Designing a minibinder against a NUDIX domain-containing protein

The target is a NUDIX domain-containing protein from an Acidimicrobiaceae bacterium.

Target sequence: MVAKPLIIAVGAVVAQDSKLLLVQRGKEPGAGTWAPPGGKVEPGETLEQAVARELFEETGLVGLPTSPAGWVEVESSSARYLIIDYFVNLDAASSPFTSVIAGDDASDAHWFELSSVSALPLADGVAEFFERIGLISPTK

Starting binder sequence: SYNIPKNKKAKVGNIDKPENVIPLMEAIAEAFDIVNEDADDDIRALLGMGYEIESKYDEALSKLKDEKKKEELKKAFKKLKKEVEKREKLLKSR

A model of the two together, with the target as the first chain:
Amino acid sequence: MVAKPLIIAVGAVVAQDSKLLLVQRGKEPGAGTWAPPGGKVEPGETLEQAVARELFEETGLVGLPTSPAGWVEVESSSARYLIIDYFVNLDAASSPFTSVIAGDDASDAHWFELSSVSALPLADGVAEFFERIGLISPTK
Amino acid sequence: SYNIPKNKKAKVGNIDKPENVIPLMEAIAEAFDIVNEDADDDIRALLGMGYEIESKYDEALSKLKDEKKKEELKKAFKKLKKEVEKREKLLKSR
């Protein structure tokens, strides 16, 4: 018997001036939905290095993680996921609200008002994560 | 960006709340039980998660009010520490 692979990942919660940075998935499944920048930890990286790398690859912004925001543990039919998301402070040179560059498998990167995030088409599991860490209010 | 499958049993929490340190320590320790021992990069990533949550132990212990929760935290920390030390030794031996 072969155990499911364990996927170890990080994400970036970048919140400034009442806005949240999200990236839009460009590929199926979930094309057109929004999620935090993030992805798998790569060989040789610390978690913090992975957060900074994924943020840059997906948005062009430079930032440093400050503290864990929360975590997600999920299991699918194909894999188990353990994800730690960090709050991130952007480098001062990287903080223009209109100046993001989508990269990798994302089709767009955008700053959204925190009050508007719950109305976005969020990727599967992202709304629950944001609700559970207190970033947005639960829906009924 | 990552794609989290829909899951009604997801464990999620705000790590600033001391009671949430317990289930994260337990989740990381369980991940060590299932990780492929030959997957050095995955072990290193889990060690990083272990170090991160271990650093929250003293503050979480001091903030918890319930003696049962304090004992749960101590137990979870001891188990996590054991798993971390085991994998540190494993990697060093390679």
């Amino acid at each position: 018997m072969v155990a499911k692979p364990l996927i170890i990942a990080v994400g970036a919660v970048v919140a400034q001036d009442s806005k949240l940075l999200l990236v839009q998935r460009g590929k199926e499944p979930g094309a057109g939905t929004w999620a935090p920048p993030g992805g798998k930890v790569e060989p040789g990286e610390t978690l913090e290095q992975a957060v900074a790398r994924e943020l840059f690859e997906e948005t062009g912004l430079v930032g440093l993680p400050t503290s864990p925001a929360g975590w997600v543990e999920v299991e699918s039919s194909s894999a188990r996921y353990l994800i730690i998301d960090y709050f991130v402070n952007l480098d001062a040179a990287s903080s223009p609200f209109t100046s993001v560059i989508a990269g990798d498998d994302a089709s767009d990167a955008h700053w959204f008002e925190l009050s508007s995030v719950s109305a976005l088409p969020l990727a599967d599991g992202v709304a629950e994560f944001f609700e559970r860490i207190g970033l947005i209010s639960p829906t009924k | 960006s990552y794609n989290i499958p829909k899951n009604k049993k997801a464990k999620v929490g705000n790590i600033d709340k001391p009671e949430n340190v317990i289930p994260l320590m337990e989740a990381i320790a369980e991940a060590f039980d299932i990780v492929n021992e030959d997957a050095d990069d995955d072990i290193r990533a889990l060690l990083g998660m272990g170090y991160e949550i271990e650093s929250k132990y003293d503050e979480a212990l001091s903030k918890l009010k319930d003696e049962k929760k304090k004992e749960e935290l101590k137990k979870a920390f001891k188990k996590l520490k054991k798993e971390v030390e085991k994998r540190e030794k494993l990697l060093k031996s390679r």

All structures and effects described here come from a prediction model, not from measurement, and real binding may differ.

1. Does I34E + D41H + D42Y in the starting binder, our first parent sequence, tend to improve or spoil predicted binding? Result: It tends to spoil it badly. In the first helix, E34 gives up packing on target L6 and forms a salt bridge with target R80. In the second, H41 adds target E42 to its P43 contact, and the bulky Y42 spreads from target I8 onto L6 and I7. Binder L46 and M49 lose hydrophobic contacts and E30 loses its salt bridge, which suggests disturbed helix packing.

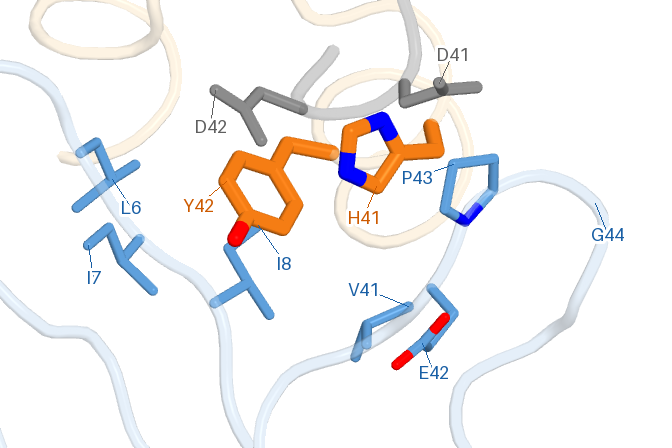
D42Y and D41H near target L6, I7, I8, E42 and P43, with old side chains gray, new ones orange and target residues blue. Only one of the repeated predictions is pictured each time, with dashes for its possible hydrogen bonds; the text goes by what most predictions agree on, which may be fewer bonds.

2. If I4Y + V12Q were the only difference from the parent sequence, would predicted binding remain the same? Result: No, it would decrease sharply. In the N-terminal loop, Y4 trades target V74 and I83 for V72, G125, V126 and a hydrogen bond to D85. On the binder's strand, Q12 loses target F129. The backbone hydrogen bonding of binder G13 to target W71 also disappears, so weakened strand pairing may contribute.

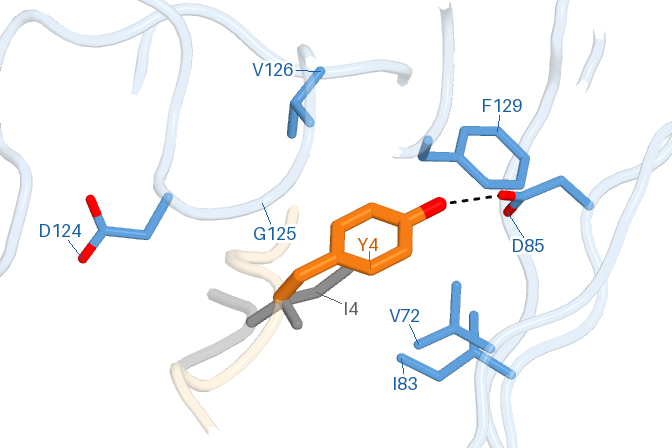
I4Y among target V72, I83, D85, G125 and V126.

3. Does N7G + V12Q + N14S leave modelled binding intact? Result: No, it impairs it. Loop residue N7 packs on target V74 and hydrogen-bonds to the E75 backbone, whereas glycine only grazes that stretch. Q12 exchanges target F129 for a hydrogen bond to E128, and S14 stays against target I133. Binder I4 also leaves target V74 and I83. No single cause stands out.

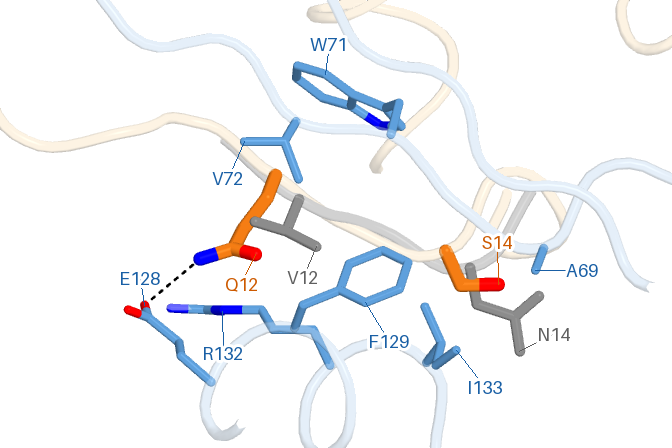
V12Q and N14S beside target V72, E128, F129, R132 and I133.

4. Is N3F + N7D + L46I predicted to give a better, worse or equivalent binder? Result: A much worse binder. In the N-terminal loop, F3 moves from target R25 to P29, and D7 loses the asparagine's hold on target V74 and E75. In the second helix, I46 keeps target I8 but loses L6. Contacts thin out in two regions, and the cost cannot be assigned to one replacement.

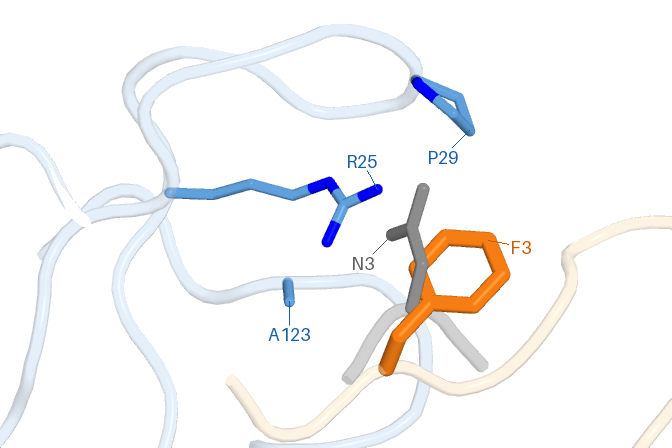
N3F with target R25, P29 and A123.

5. Is V12Q + D41H harmful or helpful in the model? Result: Harmful, apparently. Q12 keeps valine's contacts with target V72, F129 and R132 and adds E128, while H41 rests on target P43 as aspartate does. These local contacts do not explain the decline, though binder I4 and N7 lose packing on target I83 and V74, respectively.

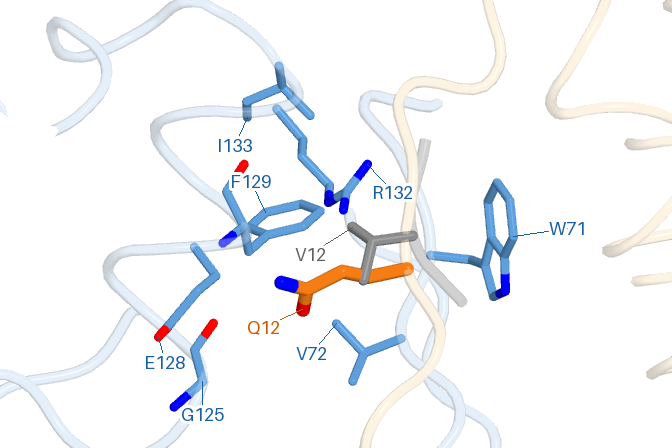
V12Q next to target V72, E128, F129 and R132.

6. What is the predicted binding outcome of I15K + E30A? Result: A large reduction, and the binder can no longer be placed reliably. In the parent sequence, I15 follows the strand and packs on target P68, while E30 in the first helix forms a salt bridge with target R80. The variant puts a charge at a nonpolar contact and removes a charge pair, and either could be costly.

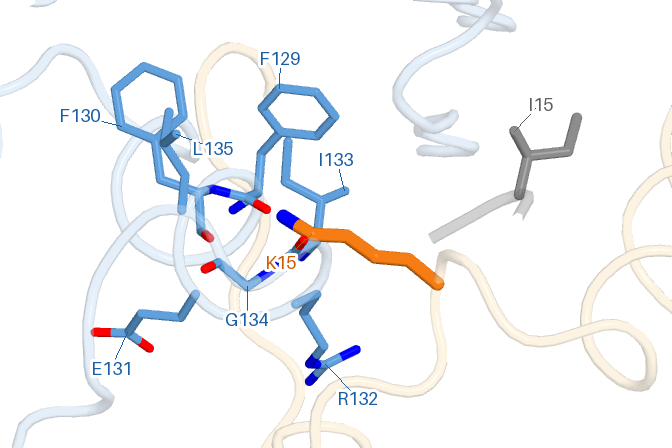
I15K, with the variant laid onto the earlier design's pose, near target F129, R132, I133 and L135.

7. Does K11R + L46I tend to improve or spoil computed binding? Result: It seems to do neither, so the parent sequence stays. R11 preserves the strand's backbone pairing with target E73 and adds a salt bridge to it. I46 touches target L6 and I8, like leucine, while binder D42 loses I8. Both replacements conserve the side chain's character, and the extra charge pair brings no net gain. This tolerance points toward N3F or N7D as the trouble in variant 4.

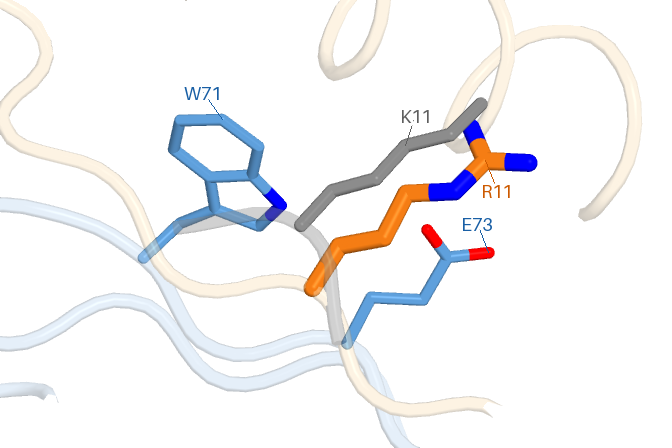
K11R beside target W71 and E73.

8. With K6L + M49L as the only difference, would expected binding remain the same? Result: No, it would fall steeply, leaving no dependable model of the complex. Loop residue K6 lies against the acidic target D124, and leucine removes its complementary charge. M49, in the second helix, reaches target I8, L47, L82, I83 and I84. Branched leucine may fit this hydrophobic patch less well than flexible methionine, but the two effects are not separated.

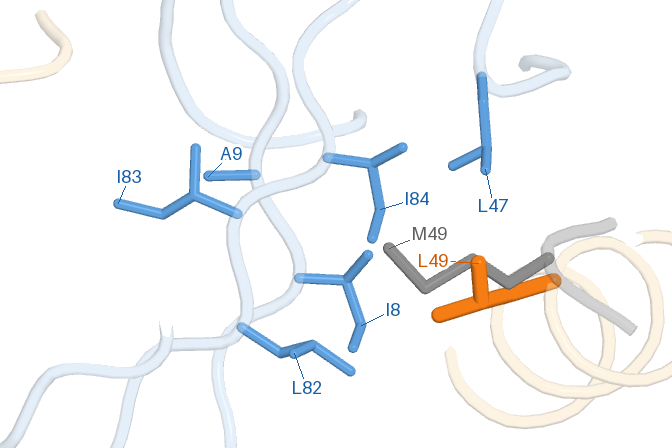
M49L among target I8, L47, L82, I83 and I84.

9. Does I4L + E30D leave predicted binding intact? Result: No, it weakens it. L4 shifts from target V74 and I83 to V72 and G125. D30, one carbon shorter than glutamate, has no lasting target contact, losing the R80 salt bridge along with the unfavorable closeness to target E73. Shape and reach may matter even when chemistry is conserved.

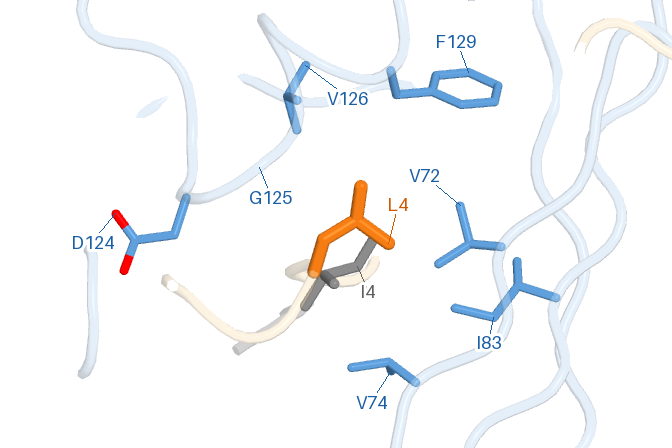
I4L among target V72, V74, I83 and G125.

10. Does L24F + I34E make a better, worse or equivalent binder in the model? Result: A better binder, and it becomes the parent sequence. In the first helix, F24 keeps target W71 and extends to I84, plausibly covering the hydrophobic face of the sheet more fully. E34 again exchanges target L6 for a salt bridge with R80. Credit is shared, but I34E alone now looks an unlikely explanation for variant 1.

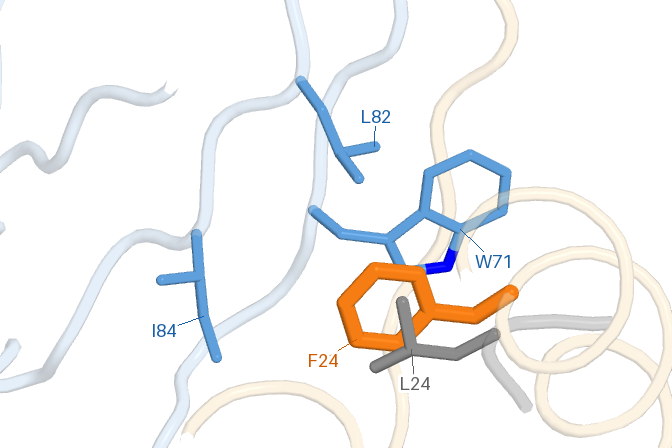
L24F against target W71, L82 and I84.

11. Is E30W + D33F expected to be harmful or helpful? Result: Very harmful, apparently, and the binder's position becomes uncertain. E30 packs on target R80 and forms a salt bridge that tryptophan cannot make. D33 has no regular target contact to lose. Two large aromatic groups in place of two acids probably suit this charged edge poorly.

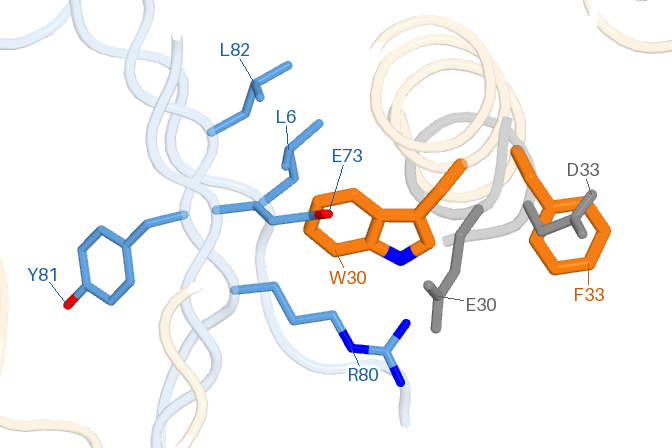
E30W and D33F near target L6, E73, R80 and L82.

12. What is the computed binding outcome of N14S + D41H + G50S? Result: An improvement, and all three are carried forward. S14 keeps target I133, and neighboring binder I15 gains backbone hydrogen bonding with target A69, which may extend the strand pairing. H41 trades a hydrogen bond to the target G44 backbone for packing on E42, retaining P43. Position 50 makes no consistent target contact either way, though serine might stiffen the second helix relative to glycine.

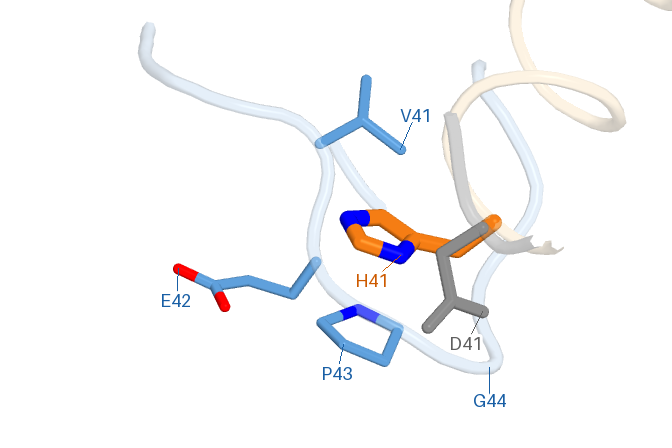
D41H beside target V41, E42, P43 and G44.

13. Does A10D + P23I tend to improve or spoil modelled binding? Result: It tends to spoil it severely, and no trustworthy arrangement emerges. A10 on the strand packs against target V74, and P23 in the first helix against target W71. Aspartate brings a charge to a nonpolar contact, while isoleucine changes both side-chain shape and backbone constraint. Either might unseat the binder.

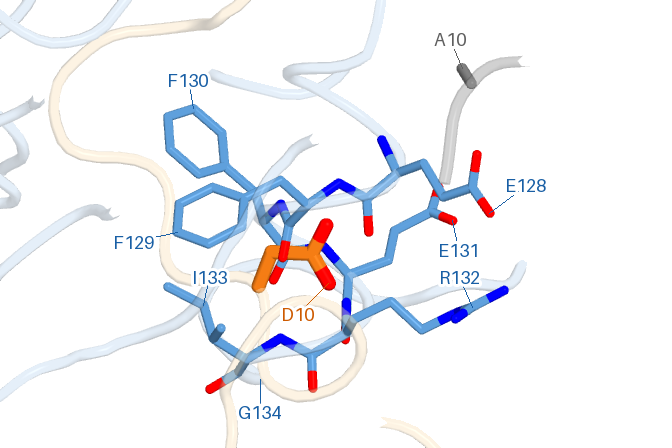
A10D, with the variant laid onto the earlier design's pose, near target E128, F129, R132 and I133.

14. If only I4Y + S14Y + E30D changed, would predicted binding remain the same? Result: No, it would decrease. I4 merely brushes target D124 in this parent sequence, whereas Y4 packs on target V72, I83, A123, D124 and V126. Y14 adds target A69 to I133. D30 again has no lasting contact, and binder A31 loses target L6. The broader aromatic packing does not yield a better design, and the contacts leave the reason unclear.

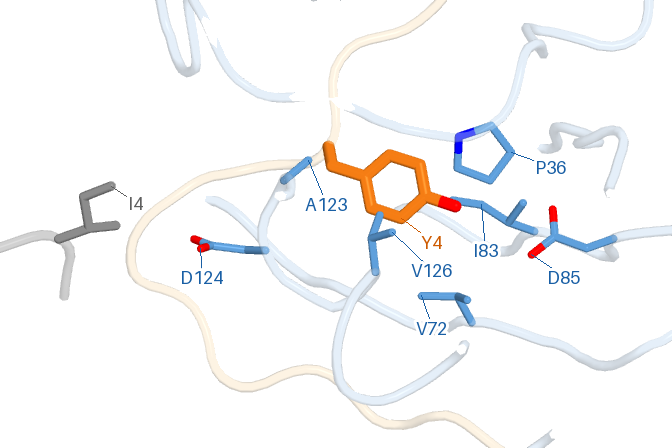
I4Y, with the old binder laid onto the new pose, among target V72, I83, A123, D124 and V126.

15. Does I4T + I28Q leave expected binding intact? Result: No, it greatly impairs it. T4 and Q28 only skim the target, near D124 and L82 respectively, much as the isoleucines do, so their contacts explain little. Binder P23 loses target W71. One possibility is that a polar residue at 28 unsettles the packing of the first helix.

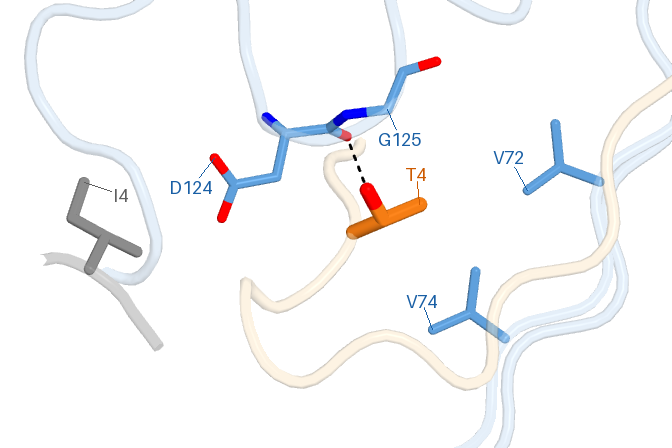
I4T near target V72, V74, D124 and G125.

16. Is N7G + I15L + N36D a better, worse or equivalent binder by prediction? Result: Equivalent, and the parent sequence is retained. G7 loses the hydrogen bond to the target E75 backbone. L15 keeps target P68 and the backbone pairing with A69, and also touches G70 and W71. Loop position 36 stays without a steady partner. Another hydrophobic residue seems acceptable at 15, and N7 appears dispensable here.

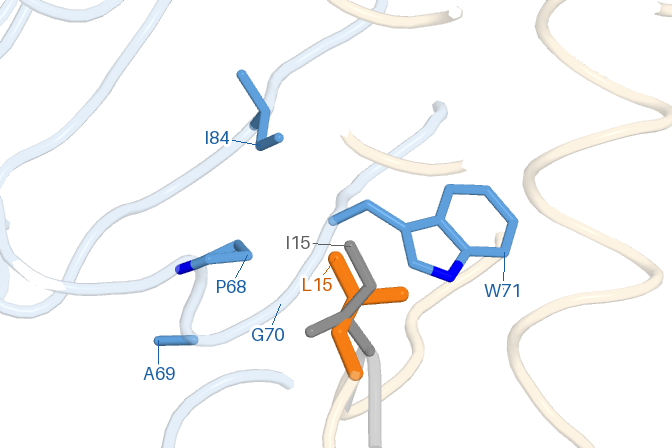
I15L beside target P68, A69, G70 and W71.

17. Is V12Q + N20D harmful or helpful to computed binding? Result: Helpful, apparently, and both are kept. In the first helix, N20 has only glancing contact with target W71 and R132, while D20 makes a backbone hydrogen bond with W71 and a salt bridge with R132. Q12 releases target R132 but keeps V72, E128 and F129, and binder Y2 and N3 gain contacts. Since every earlier variant with V12Q fares worse, the new charge pair is the likelier contributor, though it is not tested alone.

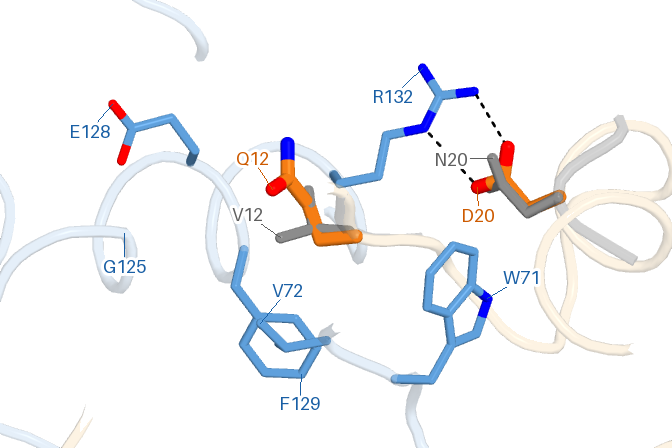
V12Q and N20D with target W71, V72, E128, F129 and R132.

This last variant is the best overall. It carries V12Q + N14S + N20D + L24F + I34E + D41H + G50S and is predicted to bind far better than the starting binder, with a confidently modelled interface.

Final binder sequence: SYNIPKNKKAKQGSIDKPEDVIPFMEAIAEAFDEVNEDADHDIRALLGMSYEIESKYDEALSKLKDEKKKEELKKAFKKLKKEVEKREKLLKSR

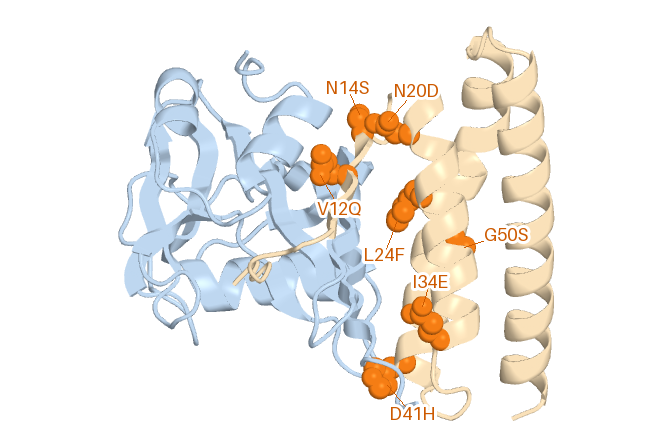
The whole final complex, with the target pale blue, the binder pale orange and the side chains that differ from the start as orange spheres.

The predictions favor a binder whose strand pairs with the target's sheet edge, joining binder K9, K11, G13 and I15 to target E75, E73, W71 and A69 through the backbone. They favor nonpolar side chains over the sheet: isoleucine or leucine at binder 15 against target P68, proline at 23 and phenylalanine at 24 against W71, leucine or isoleucine at 46 against I8, and methionine at 49 against I8 and L82 to I84. At the rim, they favor acids long enough to reach the target's arginines, with binder E30 and E34 facing R80, and E19 and D20 facing R132. Binder S1 and Y2, never varied, hydrogen-bond to target G38, E58 and D85, and isoleucine at 4 is never bettered.

The predictions argue against shortening or removing the acid at binder 30, placing charges at the nonpolar positions 10 and 15, making 28 polar, or putting aromatic bulk at 3, 4, 33 or 42. Each warning rests on combined replacements, so it marks a suspect rather than a proven cause, and additional contacts alone do not guarantee better predicted binding.